The target is an acetyltransferase from Microbacteriaceae.

Target sequence: MVDIRHAQATDGDAVFALCQQLDMINAPATRDDFDVTFSHILRANKDEGRDVLLVAEDAGTVVGYAYLVVSRLLYAGGLSAHLEELVVDTTARSAGTGSGLVRAVERLCGDRGVGQITMSTRRAGEFYKRLGYERTAEFYKKLLR

Starting minibinder sequence: DRALRLAIIEAIAEYPPLEAAEVFVALFERAKREGSRERMDMVRRYLRSYIAYLPGYREELEAIYRHYLE

In silico complex, binder last:
């Protein structure tokens, strides 16, 4: 049974290890830069809840996480959430962890009055389609450093 | 060093930048009293990463770094 909760400072090691499993083009962050970023996310969540970091825990082990940012969009007339990262541990196969995290994001967003949830994905389109998401646009990136 | 890492994470997560810097200094001074170059270097690396993250506080945090951690 997977329990989903807000991340805590003591989750740093587990979240860093999971972050290394992302399918990224650029080099991963150093542990130092990760820790600083992670700490700011935890602080920002306390103040306004703009940054939300959830972890999935299975029998005391963190096996996945979801990181999202809630913002205002003028054209949408309200709050939108962008799911920045969704990671499920490839070595601990727990059916439904990914969908469980997404449903927890949906509940949290619903409680906050968020009107839409967006994400980009290279390979998980069918996963999101089964959860009711539709493809709408292309995602573009330019590295500035 | 898990305990030092956690202390740094908590300082950044709990305090505004200049108050977090006071915790960095305290952790550095403790590492110095222990004679642990490894811990001193760890505190230095994290404060440099923190300064890079906060350009609006760069002058103040660089001065703290120079005065207490160099």
């Amino acid at each position: 049974m997977v329990d989903i909760r807000h991340a805590q400072a003591t989750d740093g090691d587990a979240v860093f290890a999971l972050c290394q499993q992302l399918d990224m083009i650029n080099a991963p962050a150093t542990r130092d830069d990760f820790d600083v970023t992670f700490s700011h996310i935890l602080r920002a969540n306390k103040d306004e809840g703009r940054d939300v970091l959830l972890v999935a825990e299975d029998a005391g082990t963190v096996v996945g996480y979801a990181y999202l940012v809630v913002s205002r969009l003028l054209y949408a007339g309200g709050l939108s959430a962008h799911l920045e990262e969704l990671v499920v541990d490839t070595t601990a196969r727990s059916a439904g962890t990914g969908s469980g995290l997404v449903r927890a994001v949906e509940r949290l967003c619903g409680d906050r009055g968020v009107g839409q949830i967006t994400m980009s994905t290279r390979r998980a389109g069918e996963f999101y389609k089964r959860l009711g998401y539709e493809r709408t646009a292309e995602f573009y990136k330019k590295l500035l450093r | 060093d898990r305990a030092l890492r956690l202390a740094i994470i908590e300082a950044i997560a709990e305090y505004p930048p200049l108050e977090a810097a006071e915790v960095f200094v305290a952790l550095f001074e403790r590492a110095k009293r222990e004679g642990s170059r490894e811990r001193m270097d760890m505190v230095r690396r994290y404060l440099r990463s923190y300064i890079a993250y906060l350009p609006g506080y760069r002058e103040e945090l660089e001065a703290i770094y120079r005065h207490y951690l160099e």

All structures and effects on binding described here are a prediction model's estimates, plausible but not measured.

The first mutant carries Arg5Glu in helix 1 of the binder, and its predicted affinity is much lower than that of the parent, the best design so far. Arg5 lies against the target's Arg31 and Asp35, forming a salt bridge with the aspartate despite the positive charge nearby. With glutamate, the binder has no reliably predicted placement. Reversing the charge probably turns attraction to Asp35 into repulsion, and Arg5 stays.

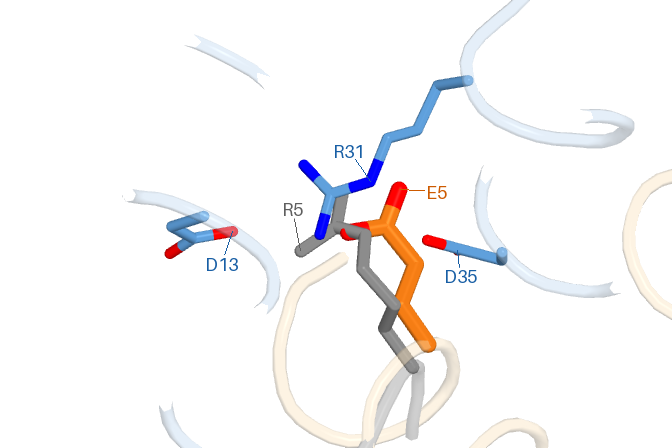
Arg5Glu beside target Asp13, Arg31 and Asp35, with the old side chain in gray, the new one in orange and target residues in blue. In every panel, a dashed line is a polar contact in that particular model; the description keeps to bonds found in a majority of the models.

Pairing Glu10Trp in helix 1 with Leu54Gln in the loop after helix 3 leaves predicted affinity about the same. Glu10 only grazes the target's Ala9, and tryptophan finds no lasting partner. Leu54 rests against the target's His40, whereas glutamine hardly reaches it, and the binder's Tyr53 also loses touch with that histidine. Neither new side chain appears to add a useful contact, and neither is kept.

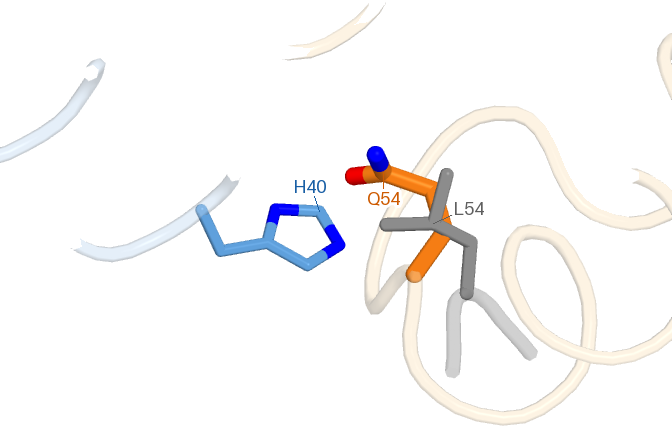
Leu54Gln and the target's His40.

Arg45Met, in helix 3, also makes little difference to predicted affinity. The salt bridge to the target's Asp32 gives way to simple packing against that residue, while the binder's Ser49 gains a hydrogen bond to it. These new contacts may offset the lost charge pair. The parent retains Arg45.

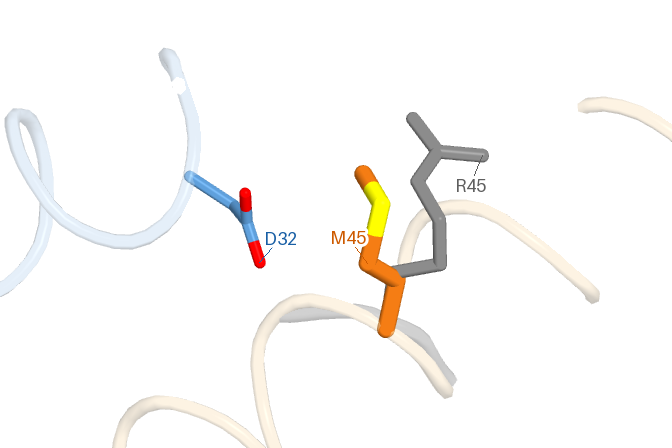
Arg45Met next to the target's Asp32.

With Tyr53Gln in helix 3, predicted affinity is much higher. The tyrosine ring lies across the target's Val36, Thr37 and His40. Glutamine stays against His40 and makes a hydrogen bond to Thr37, and the binder's Ser49 now reaches Val36. A slimmer, flexible amide seems to suit the threonine hydroxyl and may let the helix settle closer. This mutant becomes the parent.

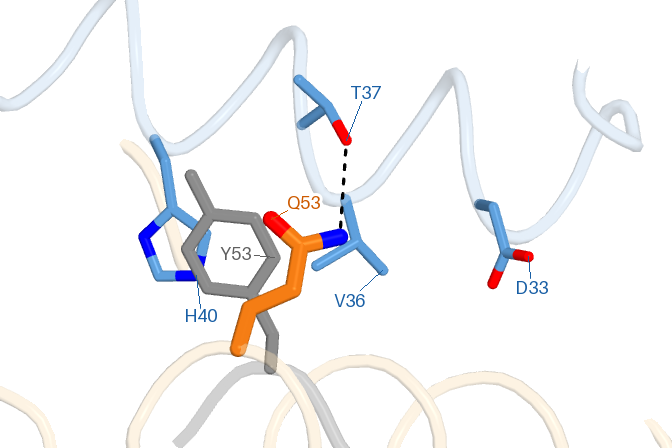
Tyr53Gln among target residues Asp33, Val36, Thr37 and His40.

Tyr50Arg, one turn back along helix 3, gives much lower predicted affinity. Tyr50 covers the target's Val36 and His40, but arginine holds on to Val36 alone. Its neighbours in the binder suffer too, as Ser49 parts from Val36 and Gln53 from His40. The flat aromatic ring probably seats this whole stretch of helix in a way that a mobile, charged chain cannot, so tyrosine remains.

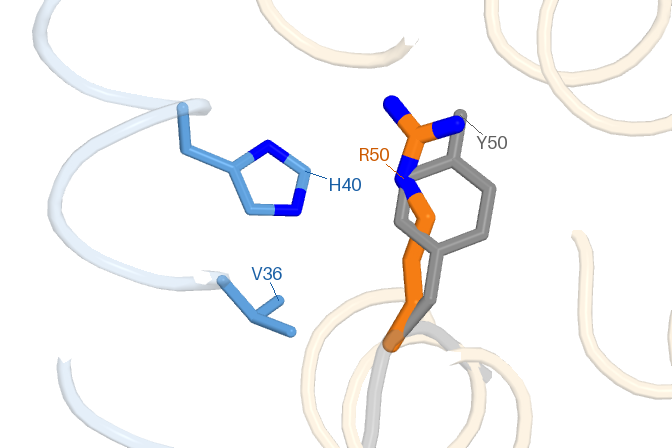
Tyr50Arg with the target's Val36 and His40.

Predicted affinity is far lower for Ser49Tyr, also in helix 3. Serine hydrogen-bonds to the target's Asp33 and touches Val36. Tyrosine spreads over Asp32, Asp33 and Val36 but gives up the hydrogen bond. Covering carboxylates without supplying a polar partner is generally costly, and the ring may also crowd the site. The substitution is dropped.

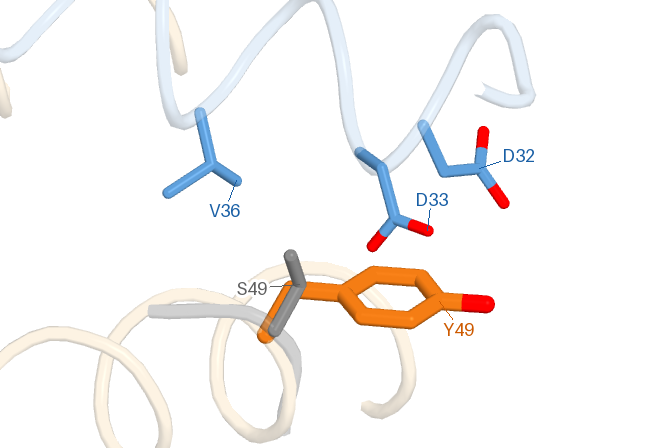
Ser49Tyr facing target Asp32, Asp33 and Val36.

The Ile12Glu mutant, altered in helix 1, has much lower predicted affinity. Isoleucine sits against the target's Val36, Ser39 and His40, while the glutamate version yields no trustworthy arrangement of the complex from which to read contacts. A likely cause is the cost of stripping water from a charged group where a hydrocarbon had fitted. Ile12 is retained.

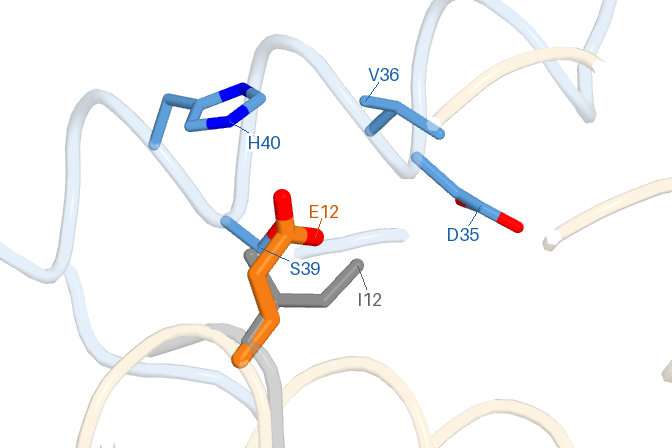
Ile12Glu near target residues Asp35, Val36, Ser39 and His40.

At the adjacent helix 1 position, Ala13Asp makes predicted affinity much lower. Both side chains touch the target's Leu42, and aspartate adds a salt bridge to its Lys46. However, the binder's Glu14 loses its own bridge to that lysine, and the binder's Pro16 comes away from target Arg43. The new charge pair thus appears only to displace an existing one, while placing a carboxylate beside a leucine. The parent is unchanged.

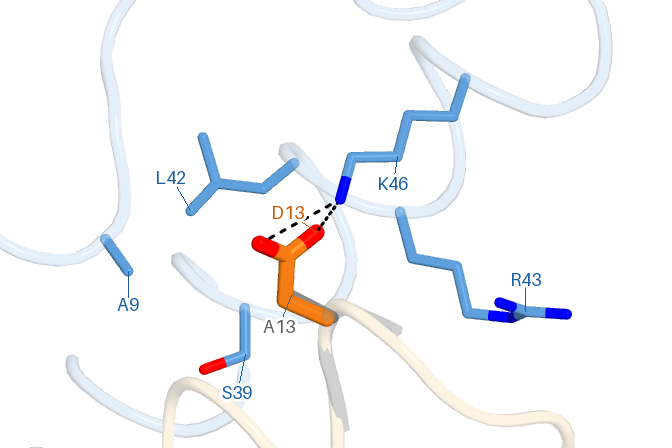
Ala13Asp with target Ala9, Ser39, Leu42, Arg43 and Lys46.

For Gln53Asp in helix 3, predicted affinity is far lower than the parent's. Aspartate touches the target's Val36 and hydrogen-bonds to His40, but glutamine's bond to Thr37 is gone. Binder Pro16 and Ser49 also lose their respective contacts with target Arg43 and Val36. The shorter side chain may be unable to reach the threonine, and it brings negative charge toward an acidic part of the target. Gln53 stays.

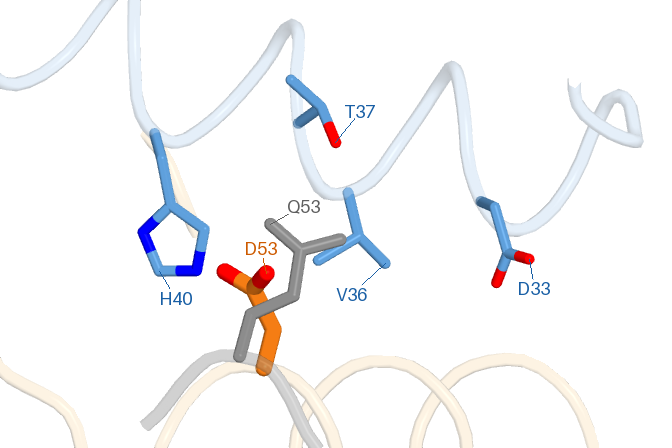
Gln53Asp alongside the target's Asp33, Val36, Thr37 and His40.

Ala13Ile in helix 1 and Ala52Arg in helix 3 together give higher predicted affinity. Where Ala13 touches only the target's Leu42, isoleucine also reaches its Ala9 and Ser39 and has a backbone hydrogen bond with Arg43. Ala52 has no stable partner, whereas arginine forms a salt bridge with target Asp33. The binder's Gln53 gains packing against Val36 and Thr37 and a hydrogen bond to the Asp33 backbone.

In exchange, binder Ile9 loses a backbone hydrogen bond with target Ser39, binder Tyr46 loses its hydrogen bond to Asp32, and Pro16 slips off Arg43. Fuller nonpolar packing and a complementary charge could each help, but their contributions cannot be separated. Both substitutions pass into the new parent.

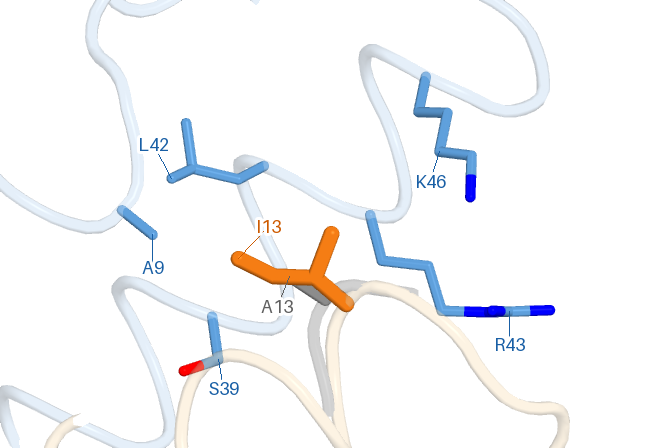
Ala13Ile amid target Ala9, Ser39, Leu42, Arg43 and Lys46.

Introducing Gln53Glu into helix 3 of this parent lowers predicted affinity. Glutamate has nearly the shape of glutamine and preserves the hydrogen bond to the target's Thr37, along with packing against Thr37 and His40. It loses the Val36 contact and the bond to the Asp33 backbone. The likely reason is that an amide can donate a hydrogen bond to a backbone carbonyl and a carboxylate cannot. Glutamine is kept.

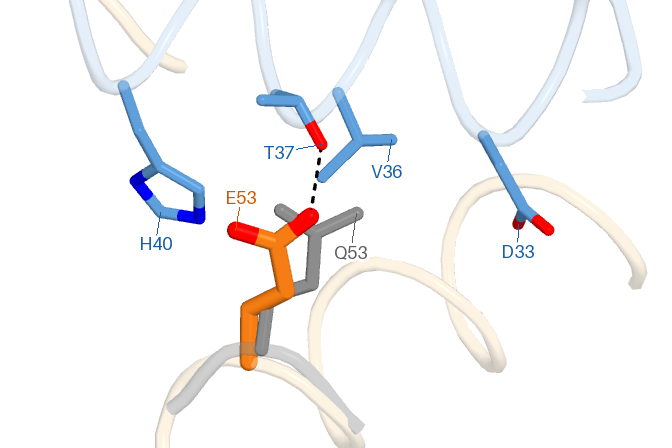
Gln53Glu with target residues Asp33, Val36, Thr37 and His40.

Predicted affinity is higher with Leu54Thr, in the loop following helix 3. Leucine simply leans on the target's His40, whereas threonine hydrogen-bonds to it, apparently outweighing the loss of contact between binder Gln53 and that histidine. Polarity alone is probably not enough, since glutamine here scarcely reaches His40 in the earlier double mutant. A short side chain may hold its hydroxyl at a more suitable distance. Thr54 is carried forward.

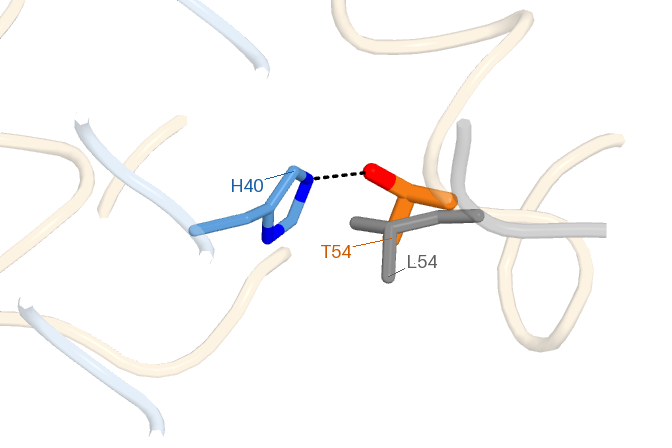
Leu54Thr beside the target's His40.

Arg2Pro, at the start of helix 1, leaves predicted affinity essentially unchanged. The salt bridge to the target's Asp13 disappears, and proline makes no consistent contact in its place. A charge pair near the end of a chain may be too exposed to water to contribute much, and proline is usually tolerated in the first turn of a helix. With nothing gained, Arg2 remains.

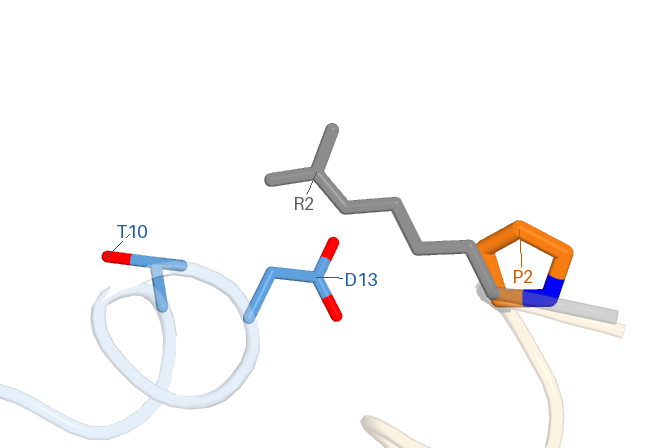
Arg2Pro near the target's Thr10 and Asp13.

One turn further into helix 1, Arg5Asp results in much lower predicted affinity. Aspartate pairs with the target's Arg31, relieving the clash of positive charges, but it forfeits the salt bridge to target Asp35 and sits close to both that carboxylate and target Asp13. Binder Glu14 also loses its backbone hydrogen bond with Arg43, and Gln53 its packing against Thr37. Taken with Arg5Glu, this suggests that the surrounding acids matter more than the neighbouring arginine. The parent keeps Arg5.

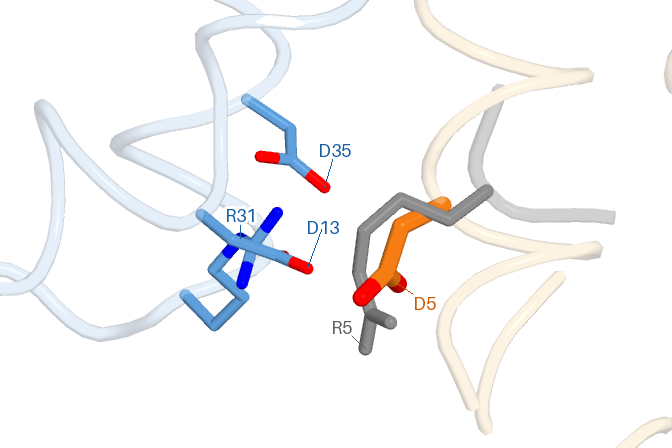
Arg5Asp among target Asp13, Arg31 and Asp35.

The Pro16Gly mutant, changed in the loop after helix 1, roughly matches the parent in predicted affinity. Proline and glycine alike only brush the target's Arg43, so there seems to be little at stake here, even when a rigid residue gives way to a flexible one. The substitution is not adopted.

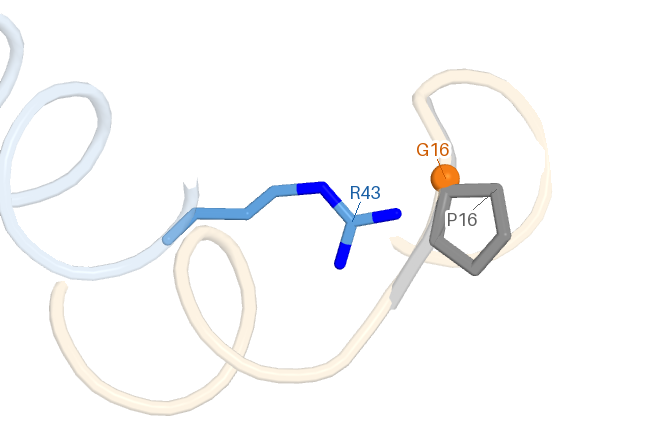
Pro16Gly and the target's Arg43.

When helix 3 carries Ser49Trp, predicted affinity is far lower. Like tyrosine, tryptophan lies over the target's Asp32, Asp33 and Val36 without serine's hydrogen bond to Asp33. Binder Gln53 regains contact with His40, but Arg45 no longer packs against Asp32, Tyr50 leaves Val36, and Arg52 loses its salt bridge to Asp33. Both aromatic substitutions point to a tight space in which bulk disturbs other interactions. Serine stays.

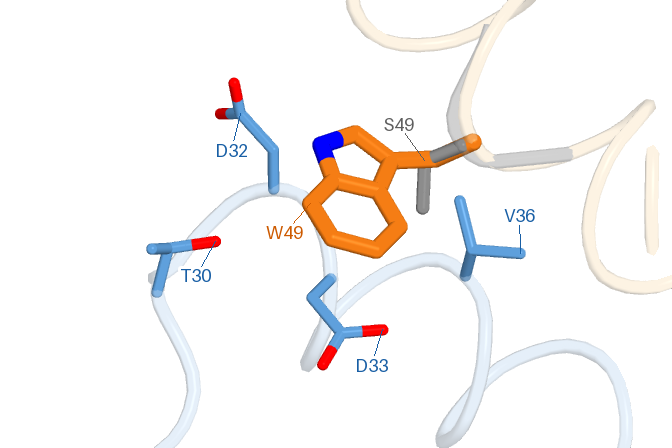
Ser49Trp facing target Thr30, Asp32, Asp33 and Val36.

Ile12Gln in helix 1 yields lower predicted affinity. Both residues lie against the target's Val36 and Ser39, so the contacts themselves do not explain the difference. Considered alongside Ile12Glu, the result suggests a preference for a nonpolar side chain, with a neutral amide less harmful than a negative charge. Isoleucine remains in place.

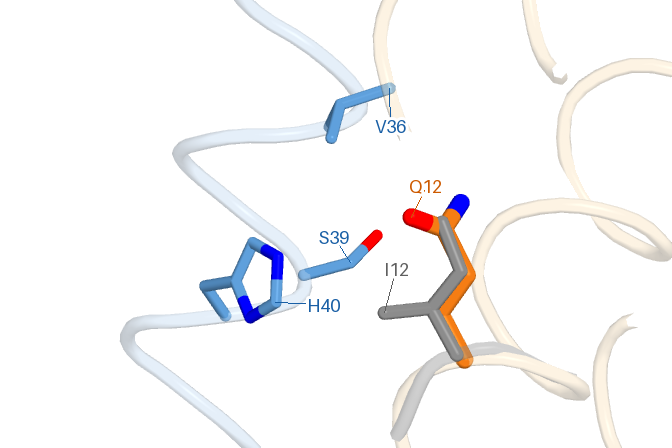
Ile12Gln with the target's Val36, Ser39 and His40.

Gln53Glu in helix 3, now made in the parent containing Thr54, again gives lower predicted affinity. Glutamate maintains the contacts with target Val36 and Thr37 and adds one with His40, but the bond to the Asp33 backbone is lost, as is binder Thr54's hydrogen bond to His40. Losing the backbone bond in both settings supports the idea that this position needs a donor. Gln53 is retained.

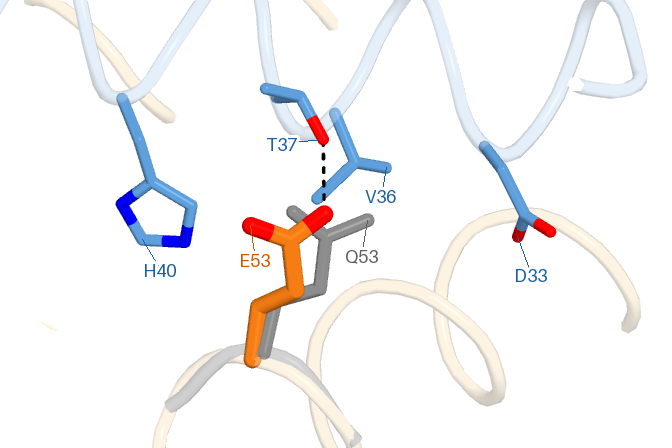
Gln53Glu beside target Asp33, Val36, Thr37 and His40.

With Ile13Trp in helix 1, predicted affinity is much lower. Tryptophan keeps the contact with target Leu42 and the backbone hydrogen bond with Arg43. It adds a backbone bond with Lys46, and binder Ile9 recovers its bond with Ser39. Yet isoleucine's packing against the target's Ala9 and Ser39 is gone. The large ring probably fits this spot poorly, and the extra hydrogen bonds do not appear to compensate. Ile13 stays.

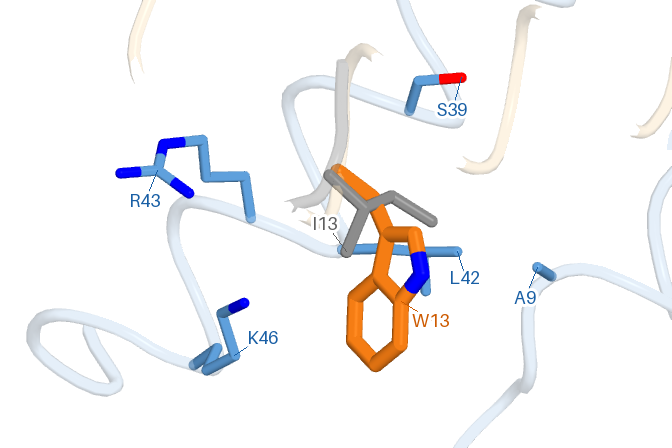
Ile13Trp among target Ala9, Ser39, Leu42, Arg43 and Lys46.

The best design overall combines Ala13Ile, Ala52Arg, Tyr53Gln and Leu54Thr. Its predicted affinity is much higher than that of the starting design, and its interface is modelled with confidence.

Final sequence: DRALRLAIIEAIIEYPPLEAAEVFVALFERAKREGSRERMDMVRRYLRSYIRQTPGYREELEAIYRHYLE

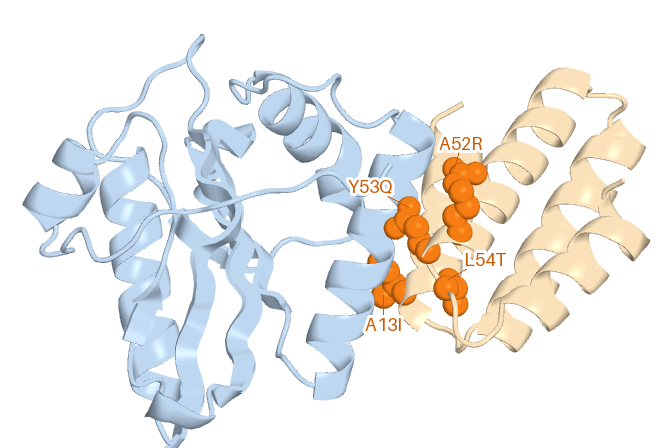
The final complex, with the target in pale blue, the binder in pale orange and the side chains that differ from the start as orange spheres.

Against this target, the predictions favor a binder that presents nonpolar side chains and well-placed polar groups from helices 1 and 3. On helix 1, Leu6, Ile9, Ile12 and Ile13 cover a target surface that includes Ala9, Val36, Phe38, Ser39 and Leu42, although Leu6 and Ile9 are untested. Binder position 12 does best with a hydrophobic residue, and position 13 with a nonpolar one of modest size. Arginine is favored at position 5, opposite target Asp35.

On helix 3 and the following loop, the preferred residues are a small hydrogen bonder at 49 for target Asp33, an aromatic ring at 50 over Val36 and His40, a neutral amide at 53 linking Thr37 and the Asp33 backbone, and a short hydroxyl side chain at 54 for His40. Arginine at 52 complements Asp33, though a benefit is seen only together with Ile13. Binder positions 2, 10, 16 and 45 tolerate the substitutions tried.

The predictions disfavor acidic residues at binder positions 5, 12, 13 and 53, bulky aromatics at 13, 49 and 53, and arginine in place of the ring at 50. They also weigh against adding a salt bridge or hydrogen bond at the expense of the packing around it.